# Recognition of a methionine at the end of a helix

A methionine sits at the end of a helix in ribosomal RNA large subunit methyltransferase H 2 from Caldanaerobacter subterraneus subsp. tengcongensis. Flanked by glycines, it offers a flexible, nonpolar side chain amid accessible backbone. An 87-residue minibinder directed at this site was edited in successive trials, each starting from the best design so far, here called the template. All structures and binding outcomes were computed, not measured.

Target sequence: MKIQIIAVGTIKENYIKDGIKFYLDKLKKIYDIEIVEIKEEEDPGTPASREKVLETEGERILYKIDRESFVIALAIEGKEVSTEEFASLVKKAFGMGYKKVVFVIGGSLGIWGKVKERADVNISFSKMTFPHQLTRLLLLEQIYYALL

Starting binder: MSKEERENSEGRRRLMRIAKQLYKNIDDEEKAEKYRKEMVGVYKEIAEVNKDDPEASKSQRESAEAVENGDKSELKDYVKFFNEFLK

The predicted pose of the binder on its target:
């Protein structure tokens, strides 16, 4: 069983890098887990240009997703989940015979509509807006508690 | 598509169909028990398909045990996932 986190952008804060490493090192003892970083495009400030950014990032995301993957997109408009609901979702995905579970974290503009259409489920951690850096750390913590 | 991939894909479709029926019929004891047994059987079949991946096979057997041994409330919560989170 494999876990893939596809995330737009880079982590700049050292304490976040350290937290990600802490959980990733623990998870790697049992699971084949990887983080795939997608280049974040600049926000040009207009609705049309923002849609092009979403499309560019989204095409890169979709290219990384294998056909036989259960895809979980972290989207603000997704279904809000508790820690228990998240753990249940992850365990059920593996129980359904998927070889890979893929988590998608968008950039500052969110996730392209076609990526959300590809996703098997769209979830939200909170209606609050978190930087994608912190969201990646929170995701790893929740995966750790769900599986270990 | 490999034989394993095809069998897993078929198993997932059967799980989703059965889970929908179980959720809809949770208060009909006879139908609910029929679908519970079918769901347990499909999880066990998927575990056999994936026997060469011990973590996958274990996860699927644990899923079978959860469905088999849950009371009505636990079973309803278990199949709620298939009816509320998936598109």

At the outset this methionine, target Met96, lay against Arg12, Leu15 and Met16 of the binder's first helix and Phe82 of its fourth.

## 1. Glu4Asp and Phe81Tyr

Binder Glu4, in helix 1, had no persistent partner, while Phe81, in helix 4, rested on target Leu89 and Lys92. The predicted effect of Glu4Asp with Phe81Tyr was a probable impairment, and the template was kept.

The variant could not be placed reliably on the target. A tyrosine hydroxyl may be costly to bury beside leucine, but the effects of the two edits could not be separated.

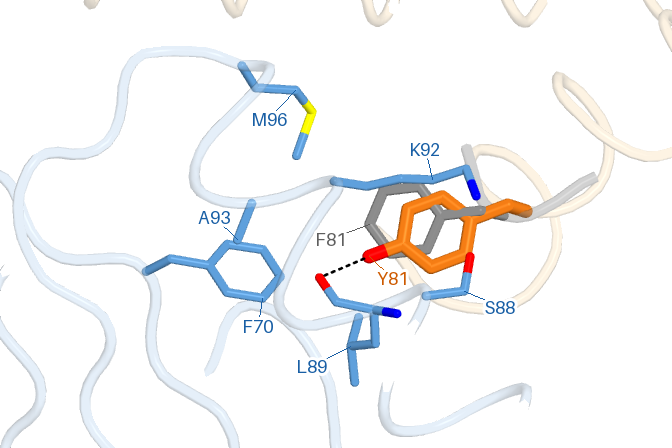
Binder Phe81Tyr, with the old side chain gray, the new one orange, and target residues including Leu89, Lys92 and Met96 blue. The close-ups each come from a single predicted structure, whose polar contacts are dashed; some don't hold up in repeat predictions, and the text doesn't count them.

## 2. Ser59Val

Binder Ser59, in helix 3, touched target Phe94 and hydrogen-bonded to the backbone of target Gly95. The Ser59Val variant was predicted to perform far better than the template, and replaced it.

Valine gave up the hydrogen bond but lay against target Met1, Lys91 and Phe94, and binder Ile46 gained contact with target Met96. A branched hydrocarbon probably suited this largely nonpolar patch better than a hydroxyl did.

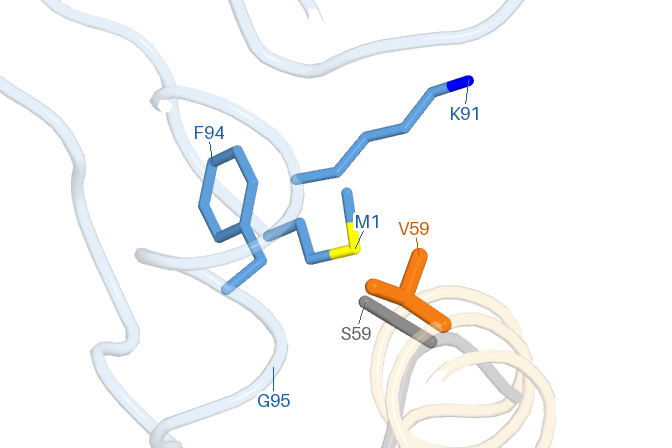
Binder Ser59Val beside target Met1, Lys91, Phe94 and Gly95.

## 3. Gln60Asn

Binder Gln60, in helix 3, hydrogen-bonded to the backbone of target Phe94 and lay over target Gly95. In the computed comparison with Gln60Asn, a large advantage went to the template.

Asparagine still touched target Gly95 but lost the hydrogen bond. Binder Ile46 also parted from target Met96, and binder Ala56 from target Met1. Shorter by one methylene, the side chain probably could not deliver its amide to the backbone.

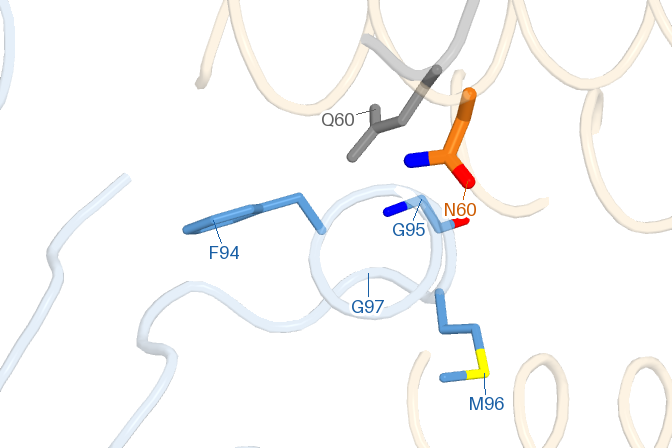
Binder Gln60Asn beside target Phe94, Gly95, Met96 and Gly97.

## 4. Arg12Phe and Ser63Thr

Binder Arg12 formed a salt bridge with target Glu68 and stretched along target Met96 and Tyr98; binder Ser63, in helix 3, grazed target Gly95. With Arg12Phe and Ser63Thr, predicted binding became much worse, and both were discarded.

No dependable model of the complex emerged. Phenylalanine cannot form a salt bridge, a plausible cause, although the threonine may have contributed.

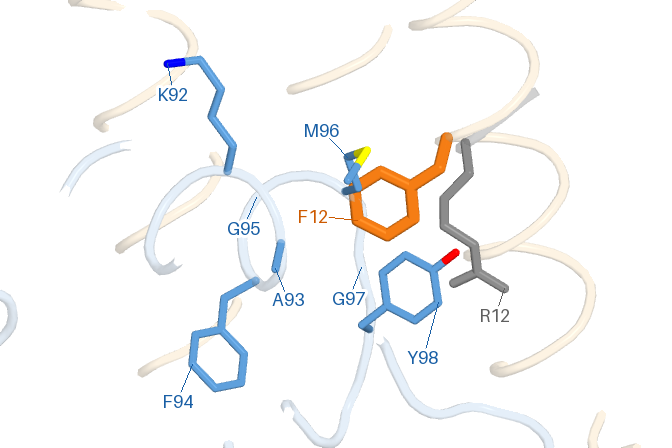
Binder Arg12Phe, superimposed on the earlier design's pose, near target Met96, Gly97 and Tyr98.

## 5. Glu5Asp and Phe85Leu

In the template, binder Glu5 of helix 1 made no lasting contact, while Phe85 of helix 4 covered target Lys79, Val81 and Val121. Following Glu5Asp and Phe85Leu, predicted affinity was roughly maintained, and the template stood.

Aspartate formed a salt bridge with target Lys99, and leucine retained only target Lys79. A gain may have offset a loss, or neither may have mattered much.

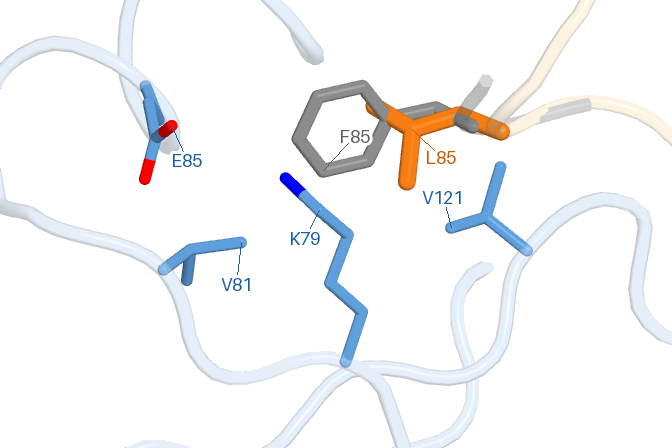
Binder Phe85Leu beside target Lys79, Val81, Glu85 and Val121.

## 6. Tyr43Ser and Ala56Val

Binder Tyr43, in helix 2, lay on target Gly95, and binder Ala56, in helix 3, on target Met1. Bearing Tyr43Ser and Ala56Val, the binder was expected to bind far less strongly, and the pair was dropped.

Its position on the target was uncertain. Glycine lets an aromatic ring approach the backbone closely, and serine would probably leave that surface uncovered. Valine, a poorer helix former than alanine, could also have been responsible.

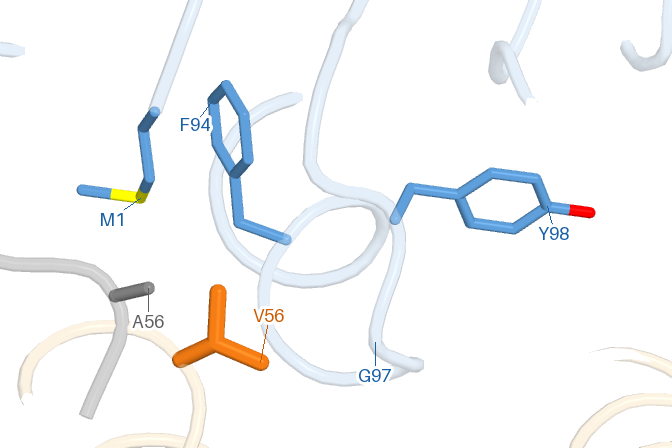
Binder Ala56Val beside target Met1, Phe94, Gly97 and Tyr98.

## 7. Ala19Gly and Asp77Glu

Neither binder Ala19, in helix 1, nor Asp77, in helix 4, consistently reached the target. Ala19Gly with Asp77Glu was computed to be a probable wash and was not adopted.

Glycine made no stable contact, glutamate brushed target Lys92, and binder Tyr78 gained a backbone hydrogen bond with that lysine. These peripheral changes apparently had little net value.

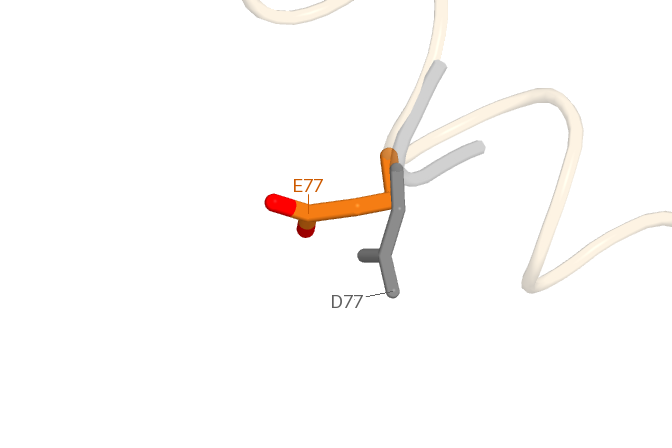
Binder Asp77Glu, with no target residue near enough to be drawn.

## 8. Arg12Lys and Val59Asn

Binder Arg12 spanned target Glu68, Met96 and Tyr98, while binder Val59 sat against target Met1, Lys91 and Phe94. The variant with Arg12Lys and Val59Asn was predicted to perform far worse than the template.

No convincing binding arrangement was found. Lysine keeps the charge but lacks arginine's flat guanidinium group, and asparagine brings a polar amide to a nonpolar patch. Either could explain the loss.

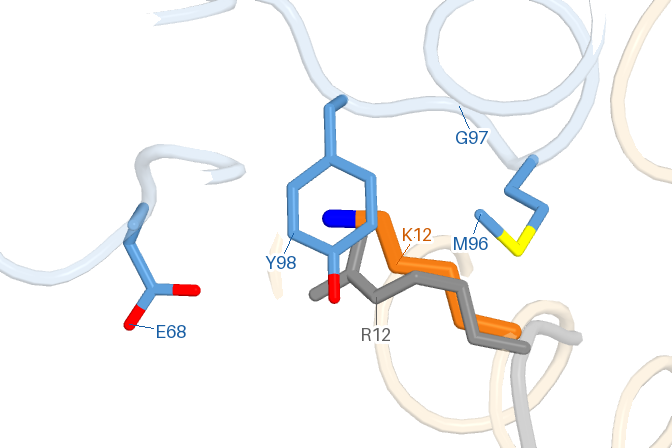
Binder Arg12Lys beside target Glu68, Met96, Gly97 and Tyr98.

## 9. Phe85Leu

Binder Phe85, whose ring met target Lys79, Val81 and Val121, was now edited alone. In predicted binding, Phe85Leu against the template was essentially a tie, and phenylalanine stayed.

Leucine only skimmed target Asp120 and Val121. Together with trial 5, this suggested that the ring's contacts added little.

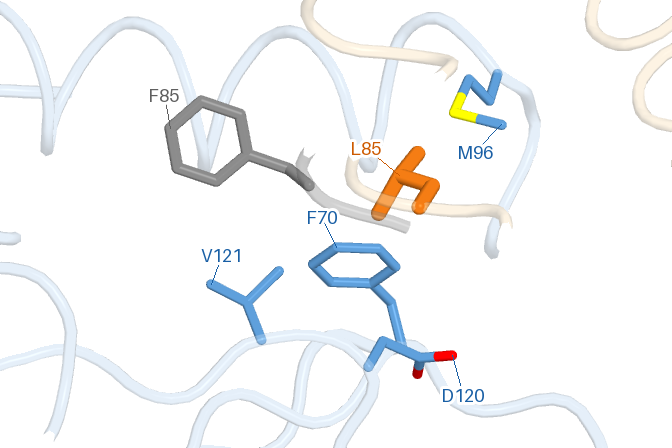
Binder Phe85Leu, with the earlier binder superimposed on the new pose, near target Phe70, Met96, Asp120 and Val121.

## 10. Gln60Lys and Glu84Gln

Binder Gln60 held its hydrogen bond to the backbone of target Phe94, and binder Glu84, in helix 4, formed a salt bridge with target Lys79. When Gln60Lys and Glu84Gln were combined, modelled binding became much worse, and neither was kept.

The complex was too uncertain for contacts to be read. The edits removed an amide and an acid that both had partners, so either loss might have been decisive.

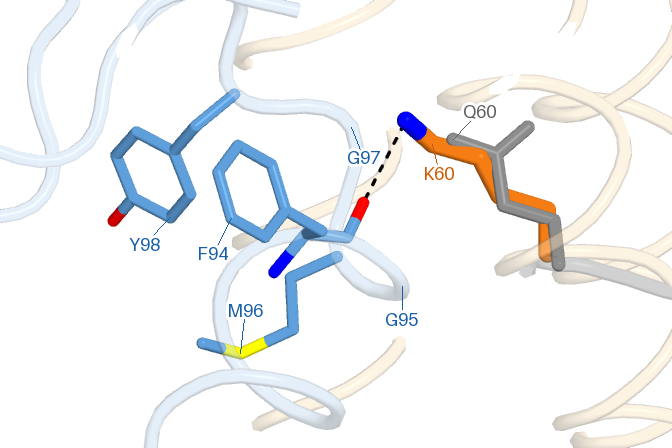
Binder Gln60Lys beside the target segment from Phe94 to Tyr98.

## 11. Arg12Gly

Arg12Gly removed the binder side chain that paired with target Glu68 and lay along target Met96 and Tyr98. Relative to the template, predicted affinity decreased sharply.

Glycine made only a backbone-to-backbone hydrogen bond with target Met96, and binder Phe81 lost contact with that methionine. This isolated edit pointed to the value of arginine's charge and packing, though glycine may also have loosened the helix.

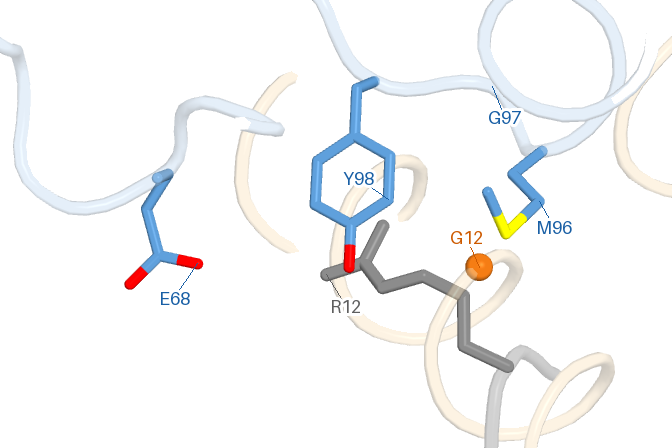
Binder Arg12Gly beside target Glu68, Met96, Gly97 and Tyr98.

## 12. Ser9Arg and Ala56Leu

Binder Ser9, in helix 1, had no regular partner, and Ala56 touched target Met1. Bearing Ser9Arg and Ala56Leu, the binder was predicted to bind more strongly, and it became the template.

The new arginine formed a salt bridge with target Glu68, despite the nearby positive charge of target Arg67. Leucine reached target Phe94 and Lys99. Binder Asp53 settled against target Met1, while target Met96 gained binder Met16 and lost binder Phe81. Charge pairing, fuller nonpolar packing or both could account for the gain.

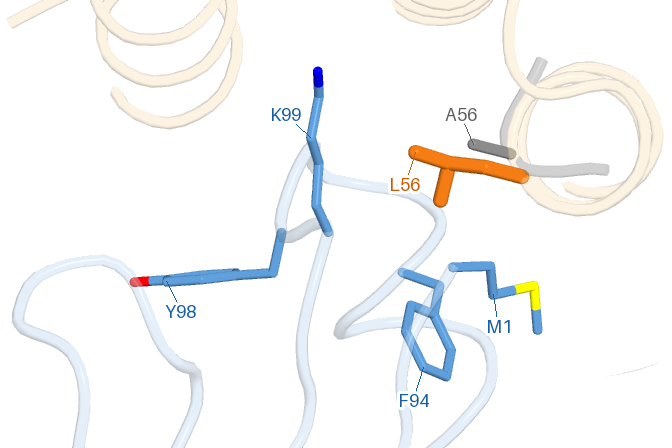
Binder Ala56Leu beside target Met1, Phe94, Tyr98 and Lys99.

## 13. Gln60Ala

In the new template, binder Gln60 still bonded to the backbone of target Phe94 and covered target Gly95. The prediction for Gln60Ala was a large impairment, and glutamine was retained.

Alanine scarcely reached target Gly95 and made no hydrogen bond. Binder Met16 lost target Met96, and binder Leu56 lost target Phe94. As with asparagine, neighbouring contacts went with the bond, suggesting that glutamine helped to seat the binder.

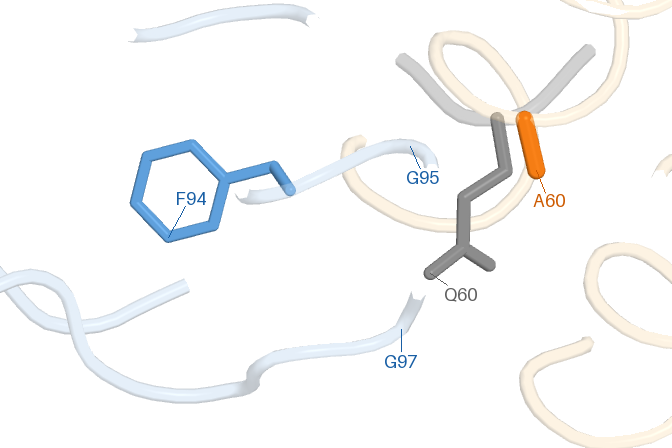
Binder Gln60Ala beside target Phe94, Gly95 and Gly97.

## 14. Arg12Met and Ile46Lys

Besides its salt bridge and packing, binder Arg12 here hydrogen-bonded to the backbone of target Gly97. Binder Ile46, in helix 2, lightly touched target Gly95, Met96 and Gly97. The variant with Arg12Met and Ile46Lys was computed to perform far worse than the template.

The new methionine lay along target Met96, Gly97 and Tyr98 without arginine's polar bonds. Lysine touched target Met96 and bonded to its backbone, and binder Asn8 bonded to that of target Gly97. Meanwhile, binder Met16 lost target Met96, and binder Leu56 lost target Lys99. Packing alone probably could not replace arginine, though partly burying a lysine may also have been costly.

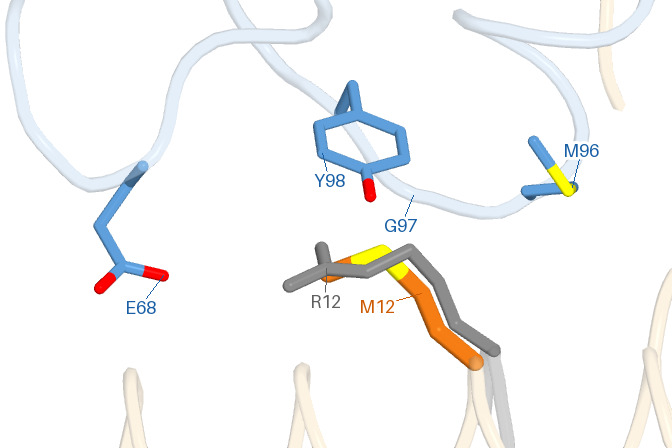
Binder Arg12Met beside target Glu68, Met96, Gly97 and Tyr98.

## 15. Arg13Lys and Tyr78Ile

Binder Arg13, in helix 1, made no sustained contact, while Tyr78, in helix 4, leaned on target Lys92 and shared a backbone hydrogen bond with it. Against the template, the predicted advantage went to the variant with Arg13Lys and Tyr78Ile, and both were carried forward.

Lysine likewise found no partner, and isoleucine merely grazed target Lys92. Binder Phe81 regained target Met96 as binder Met16 lost it, and binder Phe85 left target Val81. Helix 4 may have settled more favorably, but the contacts did not clearly explain the gain.

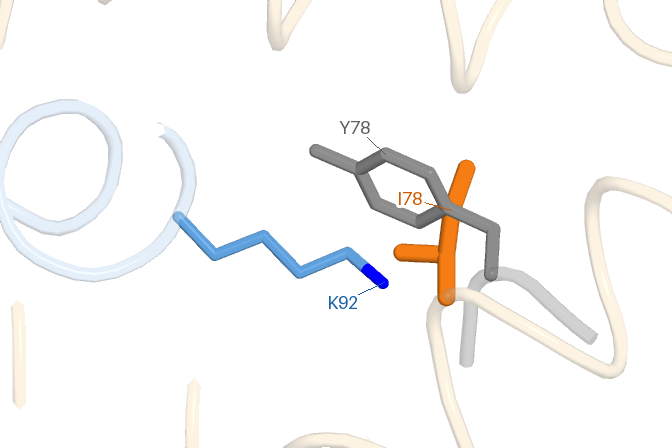
Binder Tyr78Ile beside target Lys92.

## 16. Lys20Arg

Binder Lys20, in helix 1, had no stable contact with the target. With Lys20Arg, predicted binding became worse, and the template was kept.

Arginine made none either, and binder Met16 returned to target Met96. Neither observation accounted for the decline.

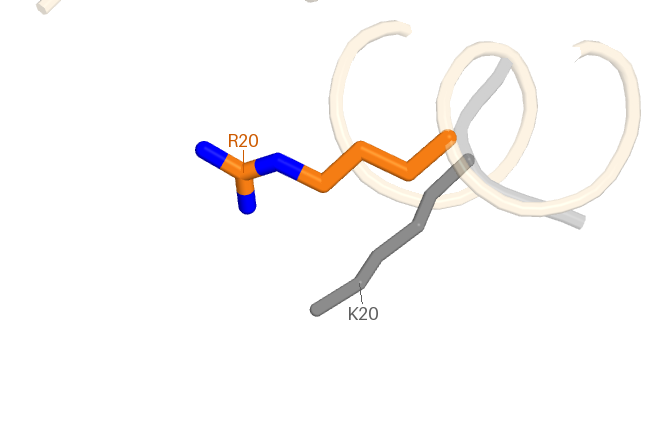
Binder Lys20Arg, with no target residue close enough to appear.

## 17. Asn8Asp and Leu86Phe

Binder Asn8, in helix 1, rested on target Gly97, and binder Leu86, in the terminal loop, on target Phe70 and Met96. Following Asn8Asp and Leu86Phe, computed affinity fell far below that of the template.

The variant had no well-defined placement. A carboxylate may have been unfavorable near backbone carbonyls, or the ring too bulky for leucine's space.

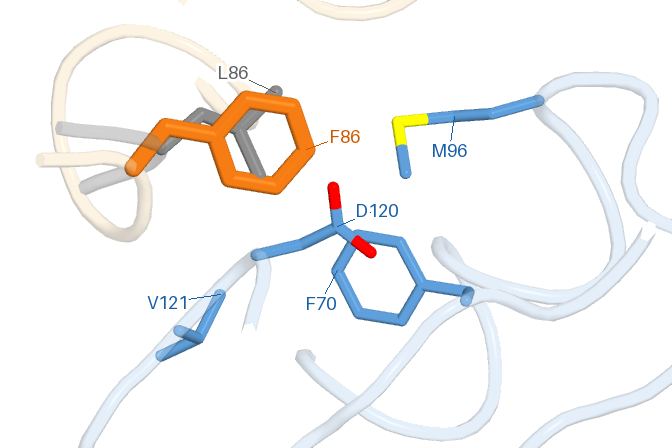
Binder Leu86Phe beside target Phe70, Met96, Asp120 and Val121.

## The resulting design and what the target favored

The best design came from trial 15 and carried Ser9Arg, Arg13Lys, Ala56Leu, Ser59Val and Tyr78Ile. It was predicted to bind far better than the starting binder, with a confidently modelled interface.

Final binder: MSKEERENREGRKRLMRIAKQLYKNIDDEEKAEKYRKEMVGVYKEIAEVNKDDPELSKVQRESAEAVENGDKSELKDIVKFFNEFLK

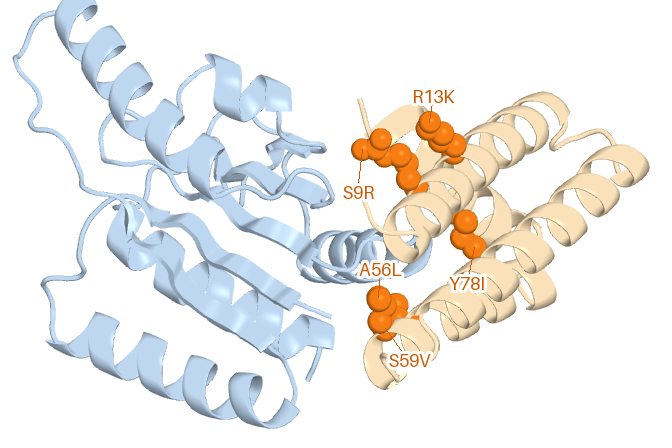
The whole final complex, with the target pale blue, the binder pale orange, and side chains that differ from the start as orange spheres.

The predictions favored a binder that surrounded target Met96 with nonpolar groups and engaged the backbone on either side. Binder Leu15, Phe81, Phe82 and Leu86 formed that enclosure, although their individual contributions were not isolated. Arginine at binder position 12 combined packing with bonds to target Glu68 and the Gly97 backbone. Glutamine at binder position 60 had the length and the amide to reach the backbone of target Phe94. Every variant lacking either was predicted to be far worse.

Beside target Met1 and Phe94, the predictions favored aliphatic side chains, most clearly valine at binder position 59. Leucine at 56 with arginine at 9 helped as a pair, as did lysine at 13 with isoleucine at 78, while position 85 accepted either phenylalanine or leucine.

The changes most clearly disfavored were shortening binder Gln60 and removing the Arg12 side chain; Lys20Arg was also unfavorable, for no evident reason. Paired edits gave weaker grounds for avoiding added polarity at binder positions 46, 59 and 81, a small residue at 43, an acid at 8 and a ring at 86.